A phenylalanine on a loop of the target, a 5'-deoxynucleotidase, is the landmark of this binding site, which also takes in a cluster of acidic residues, several lysines and a tyrosine.

Target sequence: MEDRINKILSFLQEIEKYKTVEREMFSSNLTRTESDAEHSWHLAMFLLLFEKELPENLDMKRMLKLALMHDLVEIYAGDTFAFDKENQATKKEREFQSAKKLFSQLPEDLHKEFDDLFSEYEEVKTSEAKIVKSFDKIQPILQNLCSDGKSWKKHGITFSDIDEYKRKHMEHNGFVLKIYEKLLNDAKKRGLI

The starting design is a minibinder of 63 residues in three helices: QKPNTNLRKVVRELIKEGLAAGKTDNQILNIAYKQIGLMLDDREEVDEAMKDAVEMLEEEKAQ

Backbone model:
């Protein structure tokens, strides 16, 4: 019992760093960037508030777990990492190794659970993972609307840029597609993209 | 087949400039990586765009 408690407390100390992993996205008050922890919190709120509009057979607890943990490996991605053409095919492998390093600090049962959650999110085969992935791609759009499109304007982002990378993640479910289109249409009407 | 997005236009310009300046493939791709990371807000999207950038680099070198 004490060894398990100490492992979990040590892991919680390690993942505190998630609160300071910065995203290329502005907070609504425009004084700082959004952190990975703030993004994950906001993603979880999408799931909670839209529960009734989502299919009834989805496991909300599972989706919340996916939302909270999906970017934890980025704690290690904050280190300088140069792109190498010859090693591009190993990027998934390096992320997997980062996940193994991070989750191996947990007690065995939680280690296995977090490995399973990581794989579920990366494989995107369950209905739960597909929904969480959809909202993961939607949340940055809402965040940009809340910051008056500052990141989009700063970097010359167009509708085509957003749609190229995001639309395919919405087509599996009519509701997430509706939310996606509603937010993008609002952004266009406001002249933000 | 691929849409002519603003991101793709910006990356192709970086590639052309790097090749003209005699930069190595990895020097060019790291410049593109930094720019793509500023334009996209998701590591999966950045990875997808980088695969495209490698293809664009090879296309430009073949001309």
């Amino acid at each position: 019992m004490e060894d398990r408690i100490n492992k979990i407390l040590s892991f919680l100390q390690e993942i505190e760093k998630y609160k300071t992993v910065e995203r290329e996205m502005f907070s609504s008050n425009l004084t700082r960037t959004e952190s990975d922890a703030e993004h994950s919190w906001h993603l979880a709120m999408f799931l909670l508030l839209f529960e009734k509009e989502l299919p009834e057979n989805l496991d909300m607890k599972r989706m919340l777990k996916l939302a909270l943990m999906h970017d934890l490996v980025e704690i290690y991605a904050g280190d300088t990492f140069a792109f190498d053409k010859e090693n591009q095919a190993t990027k998934k492998e390096r992320e997997f190794q980062s996940a193994k390093k991070l989750f191996s600090q947990l007690p065995e049962d939680l280690h296995k659970e977090f490995d399973d959650l990581f794989s579920e999110y990366e494989e995107v085969k369950t209905s739960e993972a597909k929904i969480v992935k959809s909202f993961d791609k939607i949340q940055p759009i809402l965040q940009n609307l809340c910051s008056d499109g500052k990141s989009w304007k700063k970097h010359g982002i167009t509708f085509s840029d957003i749609d190229e990378y995001k639309r395919k993640h919405m087509e599996h479910n009519g509701f997430v597609l509706k939310i996606y289109e509603k937010l993008l249409n609002d952004a266009k009407k406001r002249g933000l993209i | 087949q691929k849409p002519n997005t603003n991101l793709r236009k910006v990356v192709r310009e970086l590639i052309k400039e790097g090749l003209a300046a005699g930069k190595t493939d990895n020097q060019i791709l790291n410049i593109a990586y930094k720019q793509i990371g500023l334009m996209l807000d998701d590591r999966e999207e950045v990875d997808e765009a980088m695969k495209d950038a490698v293809e664009m680099l090879e296309e430009e070198k073949a001309q």

Every statement about binding here comes from scoring the interfaces of predicted structures, so structures and outcomes alike are computed rather than measured. Each variant is made from the running best, initially the starting design, and compared with it. Changed residues always belong to the binder, and the residues they contact belong to the target.

Problem: Binder Arg43, in the third helix, forms salt bridges with target Asp71, Glu74, Glu95 and Glu122. What does changing Arg43 to Glu do?

Solution: Predicted affinity falls sharply, and the binder can no longer be placed with confidence. The acidic cluster probably repels a carboxylate where it had attracted arginine's positive charge.

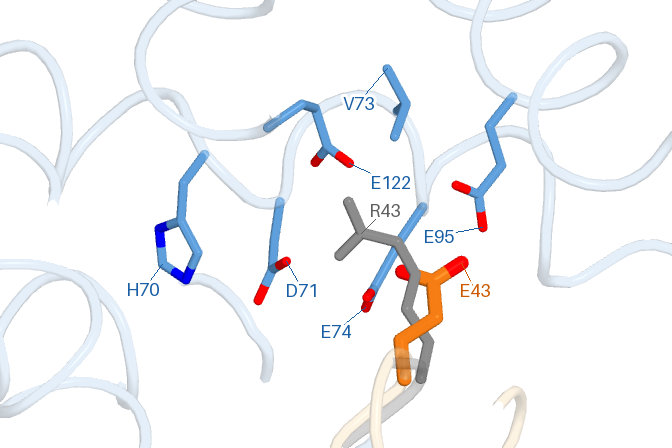
Arg43 to Glu, overlaid on the earlier pose near target Asp71, Glu74, Glu95 and Glu122, with the old side chain gray, the new one orange and target residues blue. Only one of the repeated predictions is pictured each time, with dashes for its possible hydrogen bonds; only those that persist from model to model count as bonds in the text.

Problem: Binder Leu7 hydrogen-bonds through its backbone to Asp161, Tyr33 rests on Phe83, Glu45 meets Lys137, Lys166 and Tyr165, and Asp47 pairs with Lys91. What follows from Leu7 to Tyr, Tyr33 to Leu, Glu45 to Val and Asp47 to Trp together?

Solution: There is a large decrease in predicted affinity, and no reliable complex emerges. Lost salt bridges to the lysines may contribute, but no single change can be blamed.

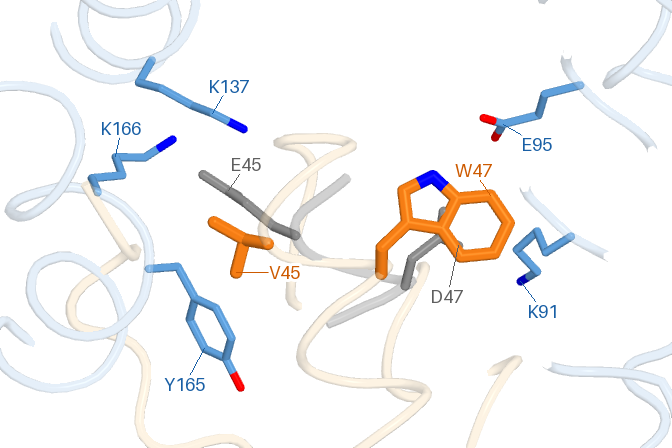
Asp47 to Trp and Glu45 to Val, overlaid on the earlier pose near target Lys91, Lys137, Tyr165 and Lys166.

Problem: Binder Asp47 pairs with Lys91 but also lies near the like-charged Glu95. How does Asp47 to Ser fare alone?

Solution: Predicted affinity decreases steeply, leaving the binding mode uncertain. The salt bridge apparently matters more than any relief from repulsion.

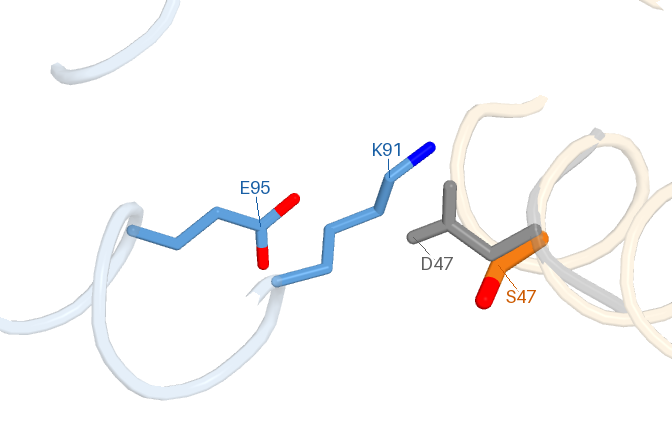
Asp47 to Ser, overlaid on the earlier pose beside target Lys91 and Glu95.

Problem: The backbone of binder Leu7 bonds to Asp161, Asp25 pairs with Lys85, Arg43 engages the acidic cluster, and Lys61 sits near Lys85. What about Leu7 to Pro, Asp25 to Glu, Arg43 to His and Lys61 to Asp?

Solution: Predicted affinity falls a long way, with no dependable placement. A shorter, mostly neutral histidine may serve the cluster poorly, and proline cannot donate a backbone hydrogen bond, but these effects are not separated.

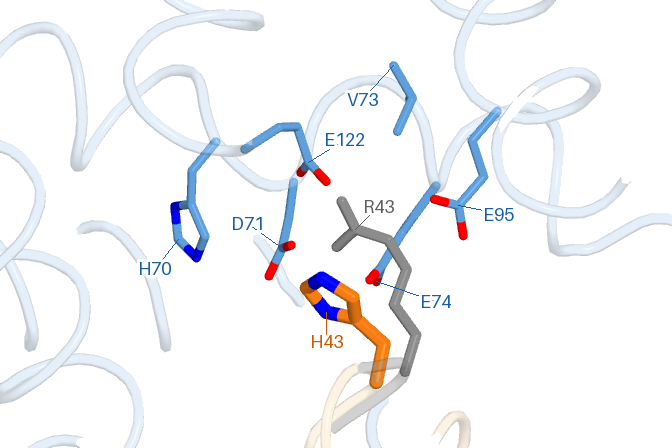
Arg43 to His, overlaid on the earlier pose among target Asp71, Glu74, Glu95 and Glu122.

Problem: Binder Ala49, in the third helix, lies against Tyr165. What happens with Ala49 to Gly?

Solution: Predicted affinity rises sharply, and this variant becomes the running best. Glycine only grazes Tyr165, while binder Asp52 gains a hydrogen bond to it. Although glycine usually destabilizes helices, removing the methyl group may let the ring settle better.

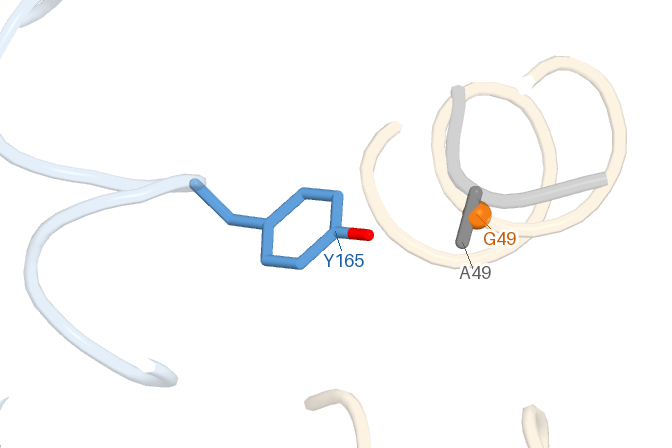
Ala49 to Gly beside target Tyr165.

Problem: Binder Thr5, just before the first helix, touches Ser160 and Asp161. What is the effect of Thr5 to His?

Solution: Predicted affinity decreases. Histidine hydrogen-bonds to Asp161 and reaches Glu164 but leaves Ser160, so the compact threonine may simply fit better.

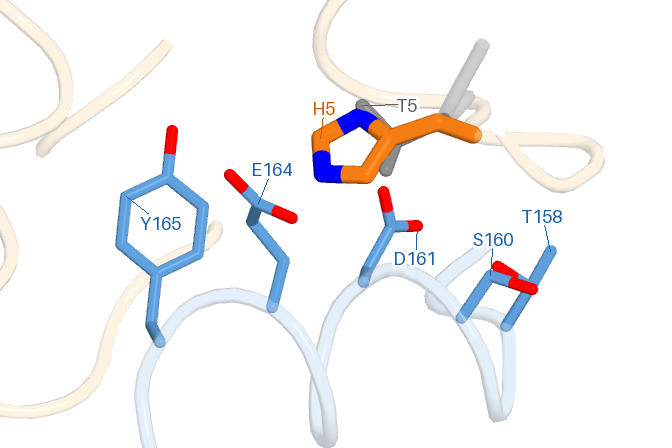
Thr5 to His near target Ser160, Asp161 and Glu164.

Problem: Binder Asn4, in the same loop, has no persistent contact with the target. Does Asn4 to Asp matter?

Solution: Predicted affinity increases, and the change is kept. Asp4 also lacks a lasting partner, but binder Leu7 now meets Tyr165, while binder Asp52 loses both its bond to Tyr165 and its unfavorable closeness to Glu164. The benefit may be indirect.

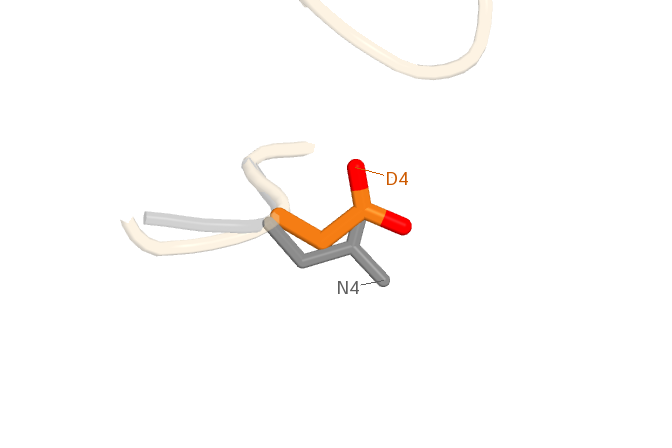
Asn4 to Asp, with no target residue near enough to draw.

Problem: Binder Thr5 still rests against Ser160 and Asp161. How does Thr5 to Lys turn out?

Solution: Predicted affinity falls heavily, and no trustworthy pose remains. Despite nearby target acids, a positive charge does not help. As with histidine, size may be the difficulty.

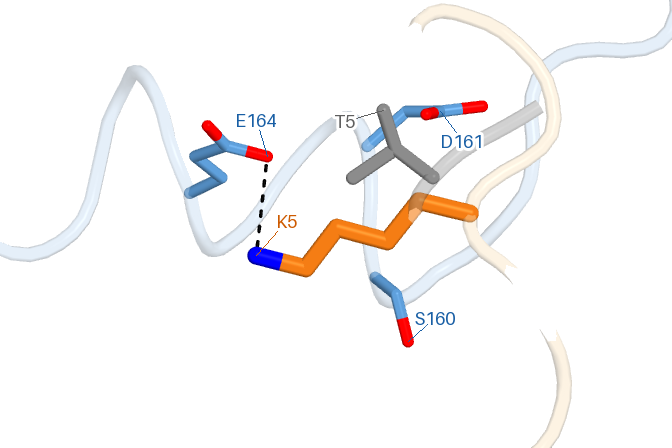
Thr5 to Lys near target Ser160, Asp161 and Glu164.

Problem: Binder Leu7 contacts Asp161 and Tyr165, Leu29 and Val54 lie against Phe83 and Lys85, and Asp41 touches Pro140 and pairs with Lys166. What comes of Leu7 to Phe, Leu29 to Phe, Asp41 to Glu and Val54 to Ala?

Solution: Together they decrease predicted affinity. The new phenylalanines keep the old partners, as does Glu41, which adds Met25, but Ala54 loses hold of the target. That lost packing is one possible cause among several.

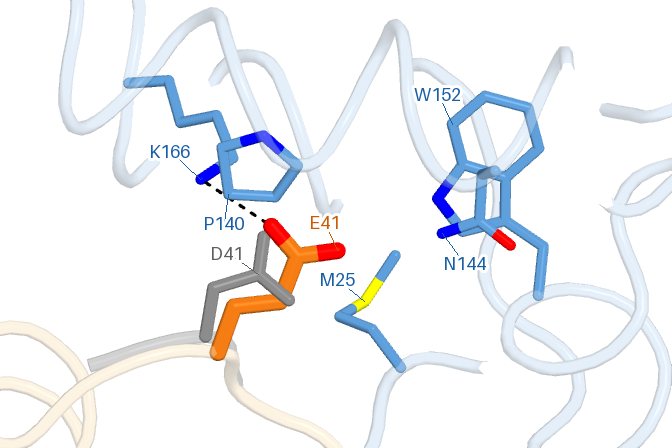
Asp41 to Glu near target Met25, Pro140 and Lys166.

Problem: Binder Asn6 hydrogen-bonds to the Gly156 backbone and to Asp161, Lys9 and Glu13 have no lasting contacts, and Lys51 brushes Gln88. What results from Asn6 to His, Lys9 to Arg, Glu13 to Gln and Lys51 to Gln?

Solution: Predicted affinity rises, so all four join the running best. His6 now leans on Gly156 and retains the backbone bond to Asp161, while contacts at the other positions are unchanged. Which change helps is unresolved.

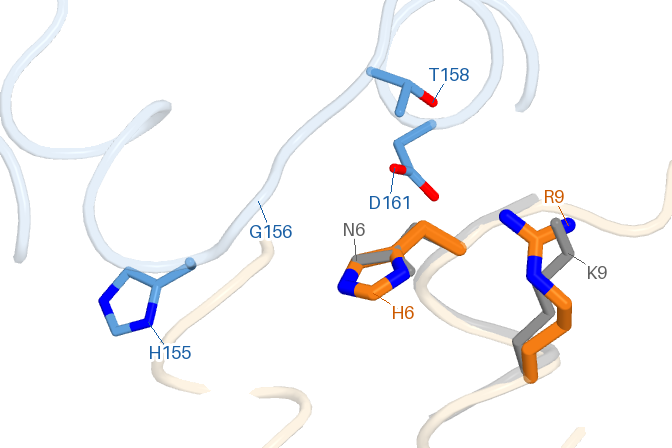
Asn6 to His and Lys9 to Arg, with target His155, Gly156, Thr158 and Asp161.

Problem: Binder Asp41, in the loop before the third helix, touches Pro140 and pairs with Lys166. What does Asp41 to Glu do by itself?

Solution: Predicted affinity falls. Glutamate keeps these partners, but binder Arg43 loses a hydrogen bond that it makes to the His70 backbone in the running best. The extra length may nudge the loop out of position.

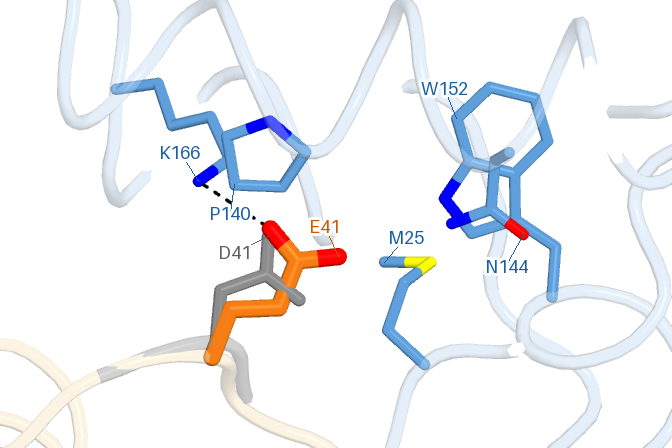
Asp41 to Glu beside target Pro140 and Lys166.

Problem: Binder Leu40, in that same loop, nestles against Tyr165. What about Leu40 to Asp?

Solution: A large fall in predicted affinity follows, with no convincing bound arrangement. The aromatic ring probably favors a hydrophobic neighbor over a charge that is costly to remove from water.

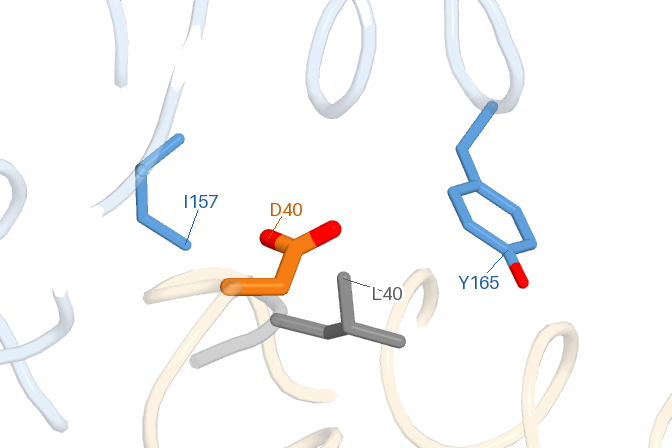
Leu40 to Asp, overlaid on the earlier pose by target Ile157 and Tyr165.

Problem: Binder Asp42 forms a salt bridge with Lys137 while sitting near Asp136. How does Asp42 to Glu fare?

Solution: Predicted affinity decreases greatly. Glutamate trades Lys137 for Arg23 and lies near Asp71 as well as Asp136, while binder Arg43 loses its bond to His70. The longer side chain likely carries its charge too close to the acidic cluster.

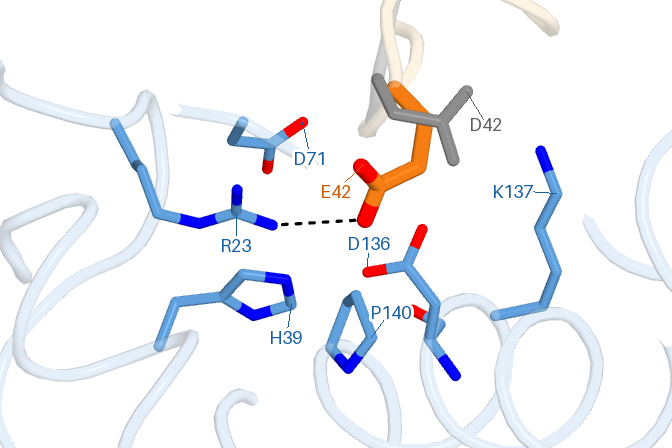
Asp42 to Glu among target Arg23, Asp71, Asp136 and Lys137.

Problem: Binder Lys2 makes only glancing contact with Glu164. What follows from Lys2 to Ile?

Solution: The change decreases predicted affinity, and Ile2 finds no regular partner. Binder Arg8 gains a salt bridge to Glu164, and binder Asp52 approaches that acid while bonding to Tyr165. Meanwhile binder Pro3, Leu7 and Arg43 lose contact with Glu164, Tyr165 and His70, respectively, suggesting an unfavorable shift overall.

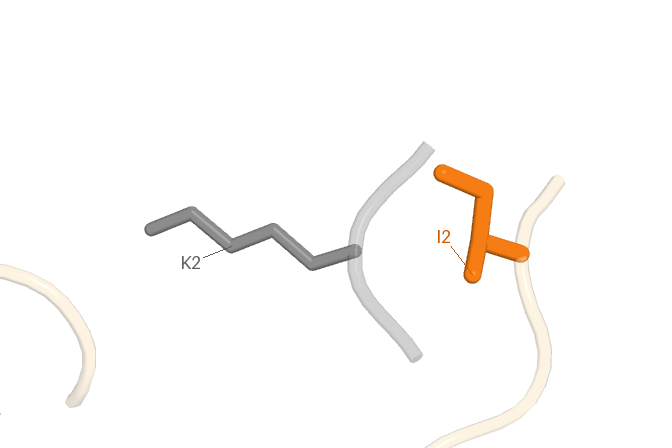
Lys2 to Ile, with the old binder overlaid on the new pose and no target residue near enough to draw.

Problem: Binder Leu38 touches Glu24 and His155, Glu44 pairs with Lys133 and Lys137, Glu45 meets Lys137, Lys166 and Tyr165, and Glu58 pairs with Lys85. What happens with Leu38 to Phe, Glu44 to Met, Glu45 to Gln and Glu58 to Asp?

Solution: Predicted affinity falls steeply, and the binder's position becomes uncertain. Neutralizing acids that face lysines is a plausible cause, though the other changes may contribute.

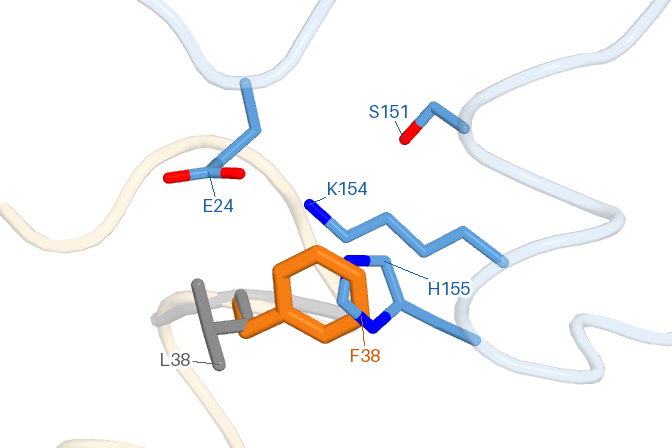
Leu38 to Phe, overlaid on the earlier pose near target Glu24 and His155.

Problem: Binder Asn26, in the second helix, hydrogen-bonds to the Lys85 backbone. What does Asn26 to Phe do?

Solution: Predicted affinity decreases. The ring only skims Ala82 and Phe83, which probably fails to repay the lost hydrogen bond.

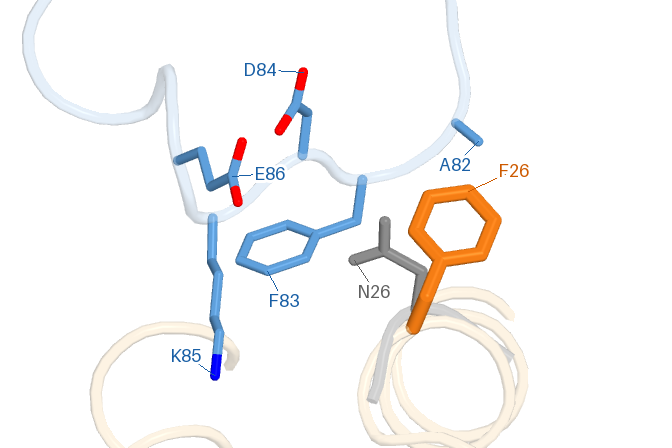
Asn26 to Phe beside target Ala82, Phe83 and Lys85.

The overall best carries Asn4 to Asp, Asn6 to His, Lys9 to Arg, Glu13 to Gln, Ala49 to Gly and Lys51 to Gln, and its predicted affinity is far above that of the start.

Final sequence: QKPDTHLRRVVRQLIKEGLAAGKTDNQILNIAYKQIGLMLDDREEVDEGMQDAVEMLEEEKAQ

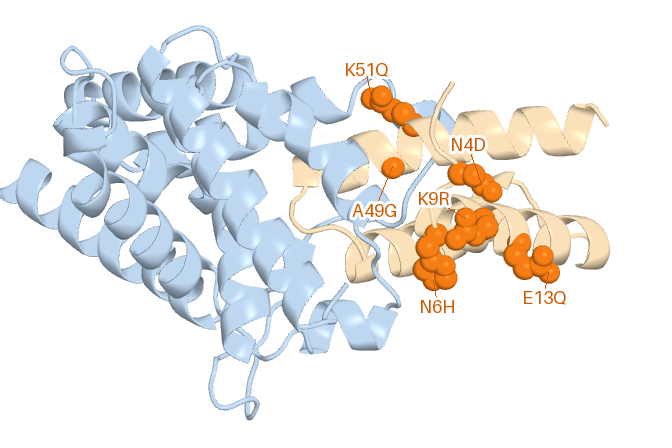
The final complex, with the target pale blue, the binder pale orange and side chains that differ from the start as orange spheres.

The predictions favor a binder that points Arg43 into the target's acidic cluster and flanks it with acids facing target lysines: Asp41, Asp42, Glu44, Glu45 and Asp47. Reach matters as well as charge, since aspartate is preferred to glutamate at positions 41 and 42.

Around these charges, the modelled interface relies on close packing. Binder Leu29, Tyr33, Met50 and Val54 gather around target Phe83, with binder Asn26 hydrogen-bonding to the same loop. Near target Tyr165, the predictions favor a hydrophobic Leu40 and a minimal Gly49 in the binder. At the binder's amino end they favor Lys2, Asp4 and a compact Thr5.

The changes to avoid, by these predictions, are reversing the charge at binder position 43, removing the acid at 47, lengthening those at 41 or 42, putting an acid at 40, enlarging residue 5, and replacing the polar side chain at 26 with a nonpolar ring.